Scientist: The target is an SsgA family sporulation/cell division regulator from Streptomyces buecherae: MTTWTDRRTTFVFTPPSDDARAWAFELNALAAHLKREFPGAWTKPEEQLGPGHANGLSFEIRLPDGTWLRGLATQVRADSGAVSVMDATAREAAVLAVSLRDNFVPASNLIEFYSDLGVEIGRGPYPLPAQGSVEEIAAVLQEHLHTVDV

The starting nanobody, numbered sequentially along its chain, is: QVQLVETGGGLVQTGGSLRLSCKASGRTSFLNVMGWFRQAPGKERDFVAKIRIYSGYTTYADSVKGRFTISRDNASNMVYLLMNNLKPEDTAVYYCAAAYLPFGPGRSPEDYDYWGQGTQVTVSS

Predicted structure:
């Protein structure tokens, strides 16, 4: 049984920890994906992020329930990086997670996730299920929050 | 693209209190972490405290636990460091720091993208 909460955190979606290049990640491809999947999506290229001068993509997408979700993608090296969504519930983050799993990454088993709550206590990353509906993925993320928040 | 300005430093006697403030301006809606570091003369910048903006999770250096409190006012983009029971070894320049990236433990200066100019705290014996 999933106990749903309004708990908010930052969720991060990454390639597998043992295969950082598994997504063949490109920021322009992510921007195109977001605009295709979420009509009205706003994206902005970012340069010189932090002392490593990383490139990135800030974005805002409108979810099916009408709410807006903010995110930041970062490019660590030429074809590797991560996608984060901030100020998100598990249900909100799951919408983007399933979109990435099914329509962006080369195969459905190539996503791991963690939260900034989990990072603080040394928990994660965890595999995102390769199958399942948005609701089923939301339940996975919600159970993670129960494990790391209390 | 994010500017951080610290205020609230000064001279205080041992056992005293100060509250430092840090105002973030610019493109602040994508920040994930804000925190405080300090640098005594001849020393490296040392971690003091941090707050994860969206979850509210706080972390402190062992040397300040129980004496210092970090907090954030989301509406004003302000982060505060309340410093109680100050000691001479707390004397340093205190820096506000912020990061877009949610990665890592956030205890090292390399984890942070933006820095303030610093504010001096001097604790007299």
């Amino acid at each position: 049984m999933t106990t749903w909460t309004d708990r908010r955190t930052t969720f991060v979606f990454t390639p597998p920890s043992d295969d950082a290049r598994a997504w063949a990640f490109e920021l322009n491809a992510l921007a195109a994906h977001l605009k295709r999947e979420f009509p009205g999506a706003w994206t902005k290229p970012e340069e010189q992020l932090g002392p490593g001068h990383a490139n990135g993509l800030s974005f805002e997408i409108r979810l099916p329930d009408g709410t807006w979700l903010r995110g930041l993608a970062t490019q660590v090296r030429a074809d590797s990086g991560a996608v984060s969504v901030m100020d998100a519930t598990a249900r909100e983050a799951a919408v983007l997670a399933v979109s990435l799993r099914d329509n962006f990454v080369p195969a459905s088993n190539l996503i791991e996730f963690y939260s900034d709550l989990g990072v603080e206590i040394g928990r994660g990353p965890y595999p995102l299920p390769a199958q399942g509906s948005v609701e089923e993925i939301a339940a996975v993320l919600q159970e993670h929050l129960h494990t790391v928040d209390v | 693209q994010v500017q951080l300005v610290e205020t609230g430093g000064g001279l205080v006697q041992t056992g005293g209190s100060l509250r430092l403030s840090c105002k973030a301006s610019g493109r602040t809606s994508f920040l994930n972490v804000m925190g405080w570091f300090r640098q005594a003369p001849g020393k490296e910048r040392d971690f003091v405290a941090k707050i994860r903006i969206y979850s509210g999770y706080t972390t402190y250096a062992d040397s300040v636990k129980g004496r210092f409190t970090i907090s954030r006012d989301n509406a004003s983009n302000m982060v505060y460091l309340l410093m109680n029971n100050l000691k001479p070894e707390d004397t340093a320049v205190y820096y506000c720091a912020a990061a877009y990236l949610p990665f890592g433990p956030g205890r090292s200066p390399e984890d942070y993208d933006y820095w303030g100019q610093g504010t001096q705290v001097t604790v007299s014996s």

Colleague: All structures and binding changes here are computed, and none is confirmed by measurement.

Scientist: The first design has K50→N and D113→F. Binder K50 forms a salt bridge with target E120, and binder D113 hydrogen-bonds to the target's G50 backbone. Briefly, what happens to binding?

Colleague: It is predicted to suffer badly, so the starting design stays. No reliable pose emerges. Losing either polar contact could be responsible.

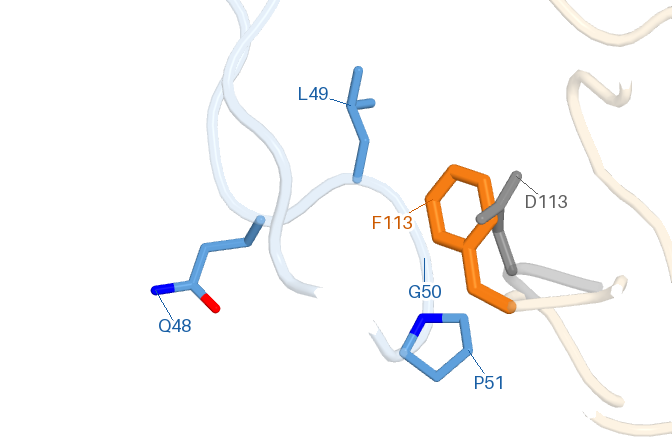
D113→F laid onto the earlier pose, with the old side chain gray, the new one orange and target Q48, L49, G50 and P51 blue. Here and below, any dashes link polar atoms that lie close in one sampled model; the description keeps to bonds found in a majority of the models.

Scientist: Binder S29 rests against target R70, with a backbone hydrogen bond. What does S29→W do to affinity?

Colleague: It raises predicted affinity, giving the best design so far. The tryptophan covers target S58, R70 and G71, while binder F30 shifts from those residues to target L49 and L72. Two aromatic side chains probably bury more surface than one.

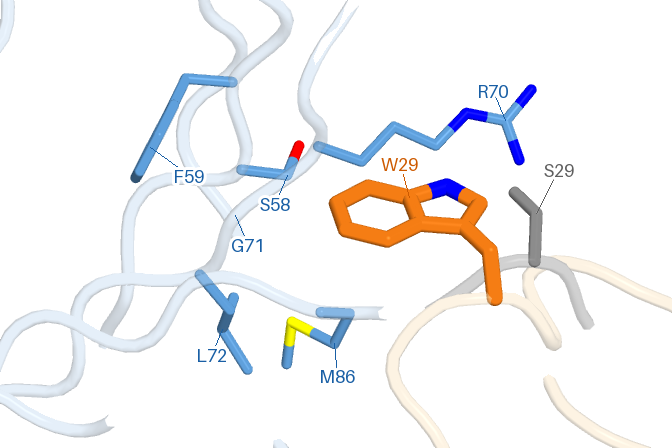
S29→W beside target S58, R70, G71 and L72.

Scientist: Binder Y57 lies against target L117 and E120. Is the Y57→M variant predicted to be the better binder?

Colleague: No, it is predicted to be worse, so tyrosine stays. Methionine reaches the same residues, so the contacts alone don't explain it. A rigid ring may fit this helix better than a flexible chain.

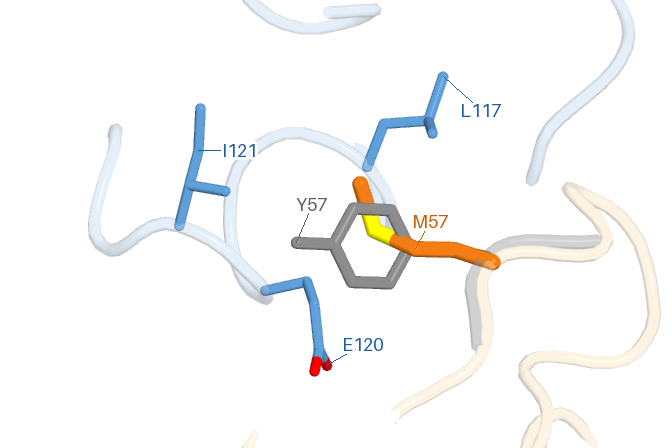
Y57→M beside target L117, E120 and I121.

Scientist: Consider Y54→Q, where the binder's tyrosine touches target T9, M86 and D87. Does it raise, lower or preserve binding?

Colleague: It lowers predicted binding sharply and is dropped. Glutamine hydrogen-bonds to the target's D87 backbone but leaves M86. Binder N32 also loses packing against target T10, and binder S55 its hydrogen bond to target R7. The new bond apparently cannot replace the ring's packing.

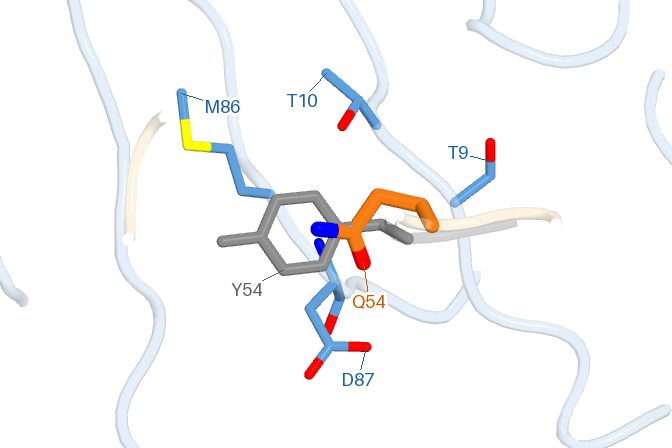
Y54→Q beside target T9, T10, M86 and D87.

Scientist: Next come Y54→L, Y57→I, Y100→R and D113→S. Beyond the tyrosines just discussed, binder Y100 touches target L49 and T74 and hydrogen-bonds to the L49 backbone, while binder D113 meets target G50 and P51. And binding?

Colleague: Greatly impaired in the prediction, so none is kept. The pose is uncertain. Removing three interface rings plausibly costs packing, but no single edit can be blamed.

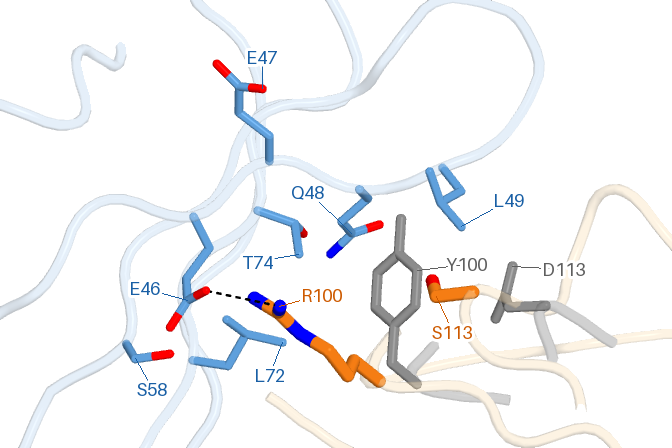
Y100→R and D113→S near target Q48, L49, L72 and T74.

Scientist: Binder N32 hydrogen-bonds to target T10, binder T59 grazes target E120, and binder Y100 and L101 share target T74. What do N32→R, T59→L, Y100→F and L101→S do to affinity?

Colleague: They reduce computed affinity greatly and are discarded. With no dependable pose, crowding by arginine and loss of the tyrosine's hydroxyl or the leucine's packing are only possibilities.

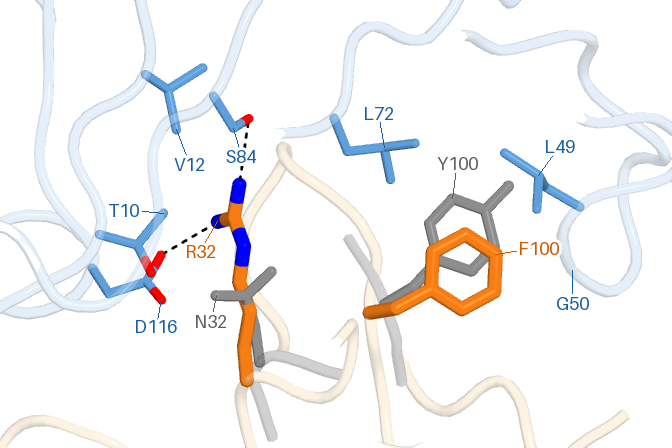
Y100→F and N32→R near target T10, V12, L49 and L72.

Scientist: Another design combines W29→F, N32→T, A99→V and Y100→R. Binder A99 has no stable contact, while the others meet the target around R70, T10 and L49, respectively. Is it predicted to bind better?

Colleague: No, far worse, so the best design so far still carries only S29→W. The variant cannot be placed reliably. Both designs with Y100→R fare badly, though each has other edits.

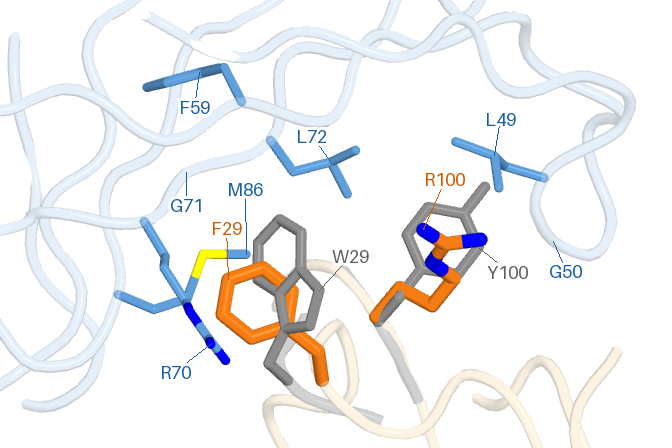
Y100→R and W29→F near target L49, R70, L72 and M86.

Scientist: Consider Y54→A with Y100→D, replacing the rings against target M86 and L49. Which way does binding go?

Colleague: Far down in the prediction, so both tyrosines stay. There is no trustworthy pose, but alanine offers little surface, and charged aspartate probably suits a leucine neighbour poorly.

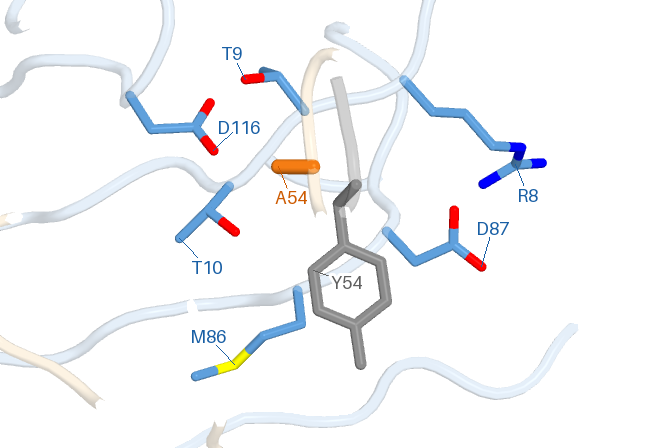
Y54→A laid onto the earlier pose, near target T9, M86 and D87.

Scientist: Now W29→F, V33→I, T59→V and F103→L. Binder W29 covers target S58, R70 and G71, and binder V33 has no lasting contact. Binder T59 skims target E120, and binder F103 touches target Y114. Briefly, the effect on binding?

Colleague: It is predicted to improve, and all four edits enter the best design so far. Binder F29 meets target S58, R70 and M86, and binder L103 reaches target V12 as well as Y114. The other two edits leave their contacts unchanged. Elsewhere, binder S55 gains a hydrogen bond to target D116 and binder R107 a salt bridge to target E120, though some packing against target T9 and T10 goes. A better hydrophobic fit may contribute, but the credit can't be divided.

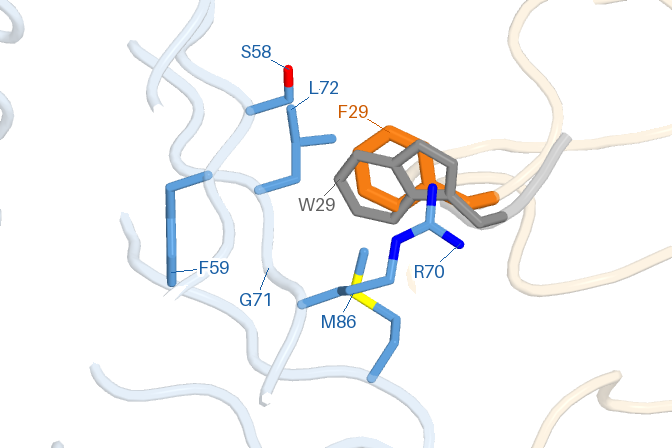
W29→F beside target S58, R70, G71 and M86.

Scientist: Binder Y54 now touches target M86 and D87, and binder Y100 touches target L49 and T74. What do Y54→F and Y100→V do to affinity?

Colleague: They reduce modelled affinity steeply, and the pair is set aside. Phenylalanine keeps its predecessor's partners, whereas valine only brushes target L72, which casts suspicion on the valine.

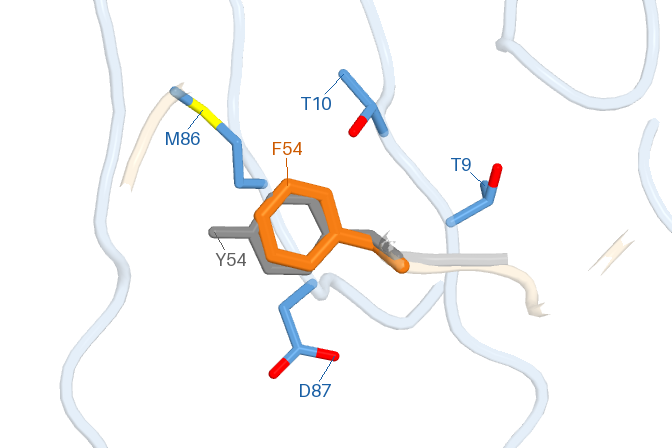
Y54→F beside target T9, T10, M86 and D87.

Scientist: Take R27→H, F29→L, Y100→Q and L101→G. Binder R27 pairs with target E46, hydrogen-bonds to S58 and lies against the similarly charged K44. Binder F29 covers the target's R70 patch, and the other two share target T74. Is this predicted to bind better?

Colleague: No, much worse, and nothing carries forward. Histidine makes just a hydrogen bond to target E46, leucine and glutamine make glancing contacts, and glycine has no steady partner. Binder R107 also loses its salt bridge. The smaller side chains probably give up too much contact together.

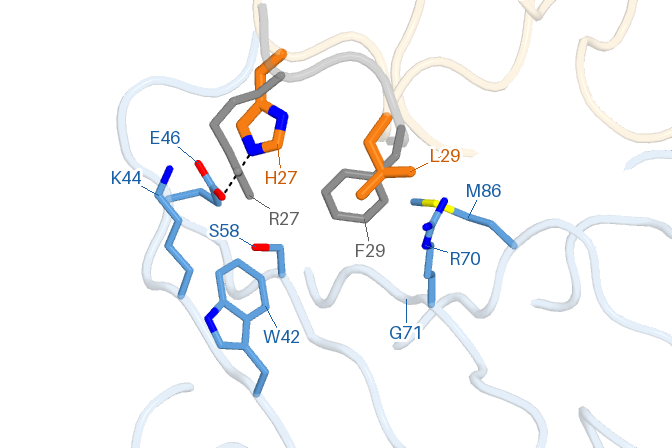
R27→H and F29→L near target K44, E46, S58, R70 and M86.

Scientist: Consider Y100→V alone, replacing the ring against target L49 and T74. Does it raise, lower or preserve binding?

Colleague: It lowers predicted binding greatly, so tyrosine stays. Valine loses both partners and hardly reaches target L72, while nearby binder L103 loses target V12. Valine seems too short to span this patch, which could account for the earlier loss alongside Y54→F.

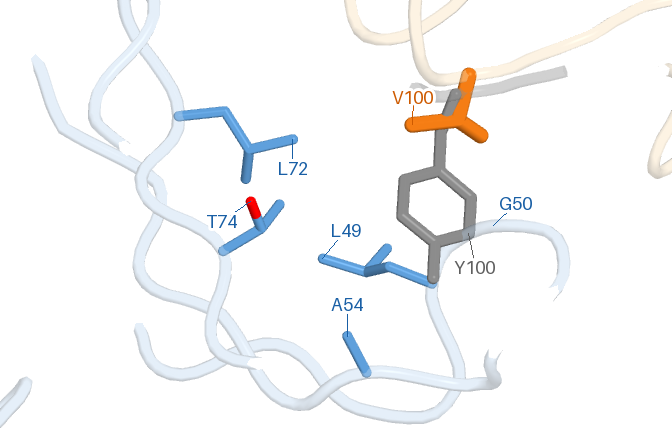
Y100→V beside target L49, L72 and T74.

Scientist: Now Y54→F with G104→T. Binder Y54 sits against target M86 and D87, and binder G104 just brushes target V119. And binding?

Colleague: Improved in the prediction, so both edits join the best design so far. The contacts stay the same and don't explain the gain. The tyrosine's hydroxyl appears dispensable, but either edit could supply the benefit.

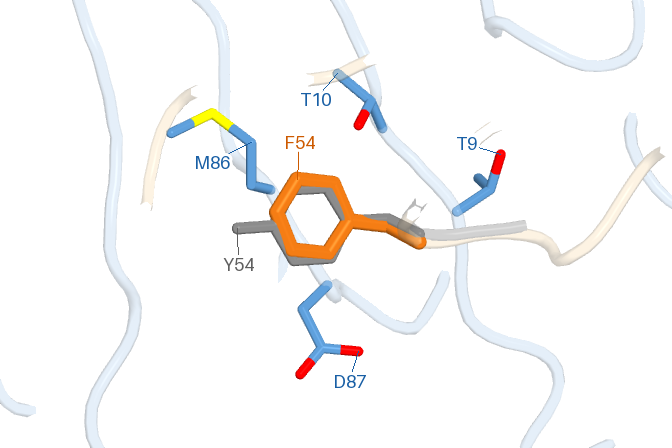
Y54→F near target T9, T10, M86 and D87.

Scientist: Binder Y57 meets target L117 and E120, and binder V59 skims the latter. Binder L103 touches target V12 and Y114, and binder D113 touches target P51. What do Y57→F, V59→T, L103→F and D113→E do to affinity?

Colleague: They reduce expected affinity substantially and are dropped. Binder F57 adds target I121, but binder F103 loses target V12. Binder E113 hydrogen-bonds to the target's G50 backbone, while the binder's own Y114 loses its bond and packing there. Those losses may outweigh the gains.

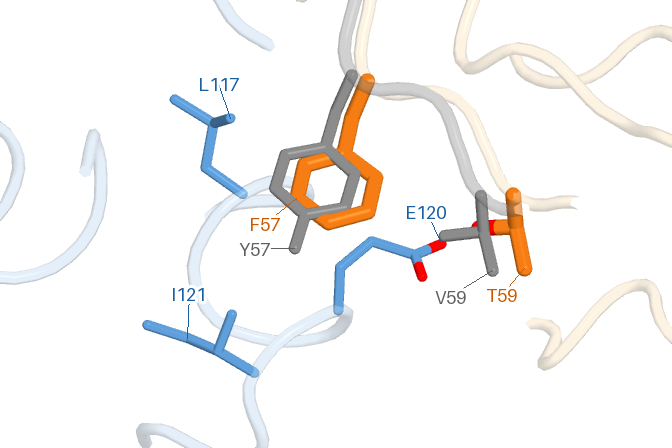
Y57→F and V59→T beside target L117, E120 and I121.

Scientist: Binder N32 hydrogen-bonds to target T10, and binder L103 spans target V12 and Y114. Is the variant with N32→Q and L103→F predicted to bind better?

Colleague: No, worse, so neither is kept. Glutamine retains the bond and adds packing against target T10, while phenylalanine again misses target V12. Leucine may fit better, though neither edit is isolated.

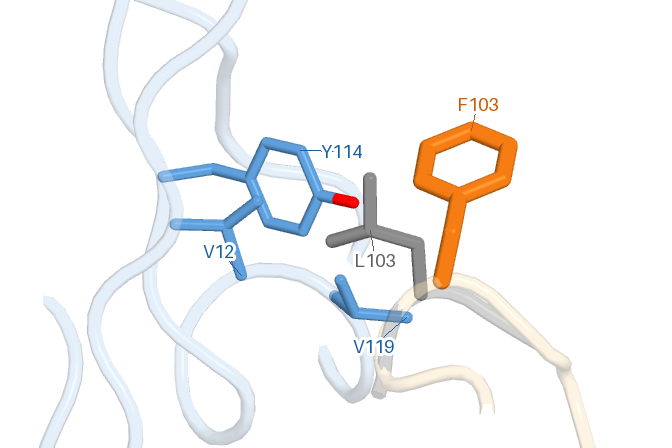
L103→F beside target V12, Y114 and V119.

Scientist: Which design is best overall?

Colleague: The one carrying S29→F, V33→I, Y54→F, T59→V, F103→L and G104→T. It has a confidently modelled interface and is predicted to bind far better than the start: QVQLVETGGGLVQTGGSLRLSCKASGRTFFLNIMGWFRQAPGKERDFVAKIRIFSGYTVYADSVKGRFTISRDNASNMVYLLMNNLKPEDTAVYYCAAAYLPLTPGRSPEDYDYWGQGTQVTVSS

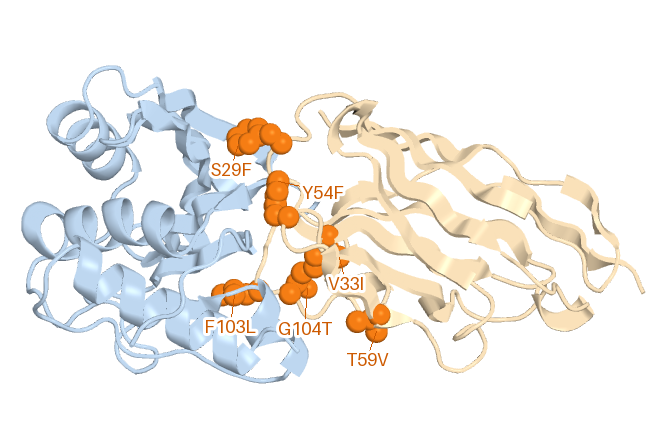
The final complex, with the target pale blue, the binder pale orange and side chains that differ from the start as orange spheres.

Scientist: What does this target want from a binder?

Colleague: The predictions favor aromatic side chains at four binder positions, each supported by a single edit. Position 29 covers target S58 and R70, 54 meets target M86 and D87, 57 lies along target L117 and E120, and 100 spans target L49 and T74. Phenylalanine serves at the first two and tyrosine at the others.

With less direct evidence, they favor leucine at binder 103, against target V12 and Y114, and keeping the hydrophobic contacts of binder F30, L101 and P102. The best design also offers positive charges to the acidic residues: binder K50, R52 and R107 pair with target E120, and binder R27 with target E46. Binder N32 and S55 add hydrogen bonds to target T10 and D116.

The predictions disfavor trading the interface rings for small, flexible or charged side chains, especially at binder 54 and 100. An extra hydrogen bond is unlikely to repay the packing lost with a ring.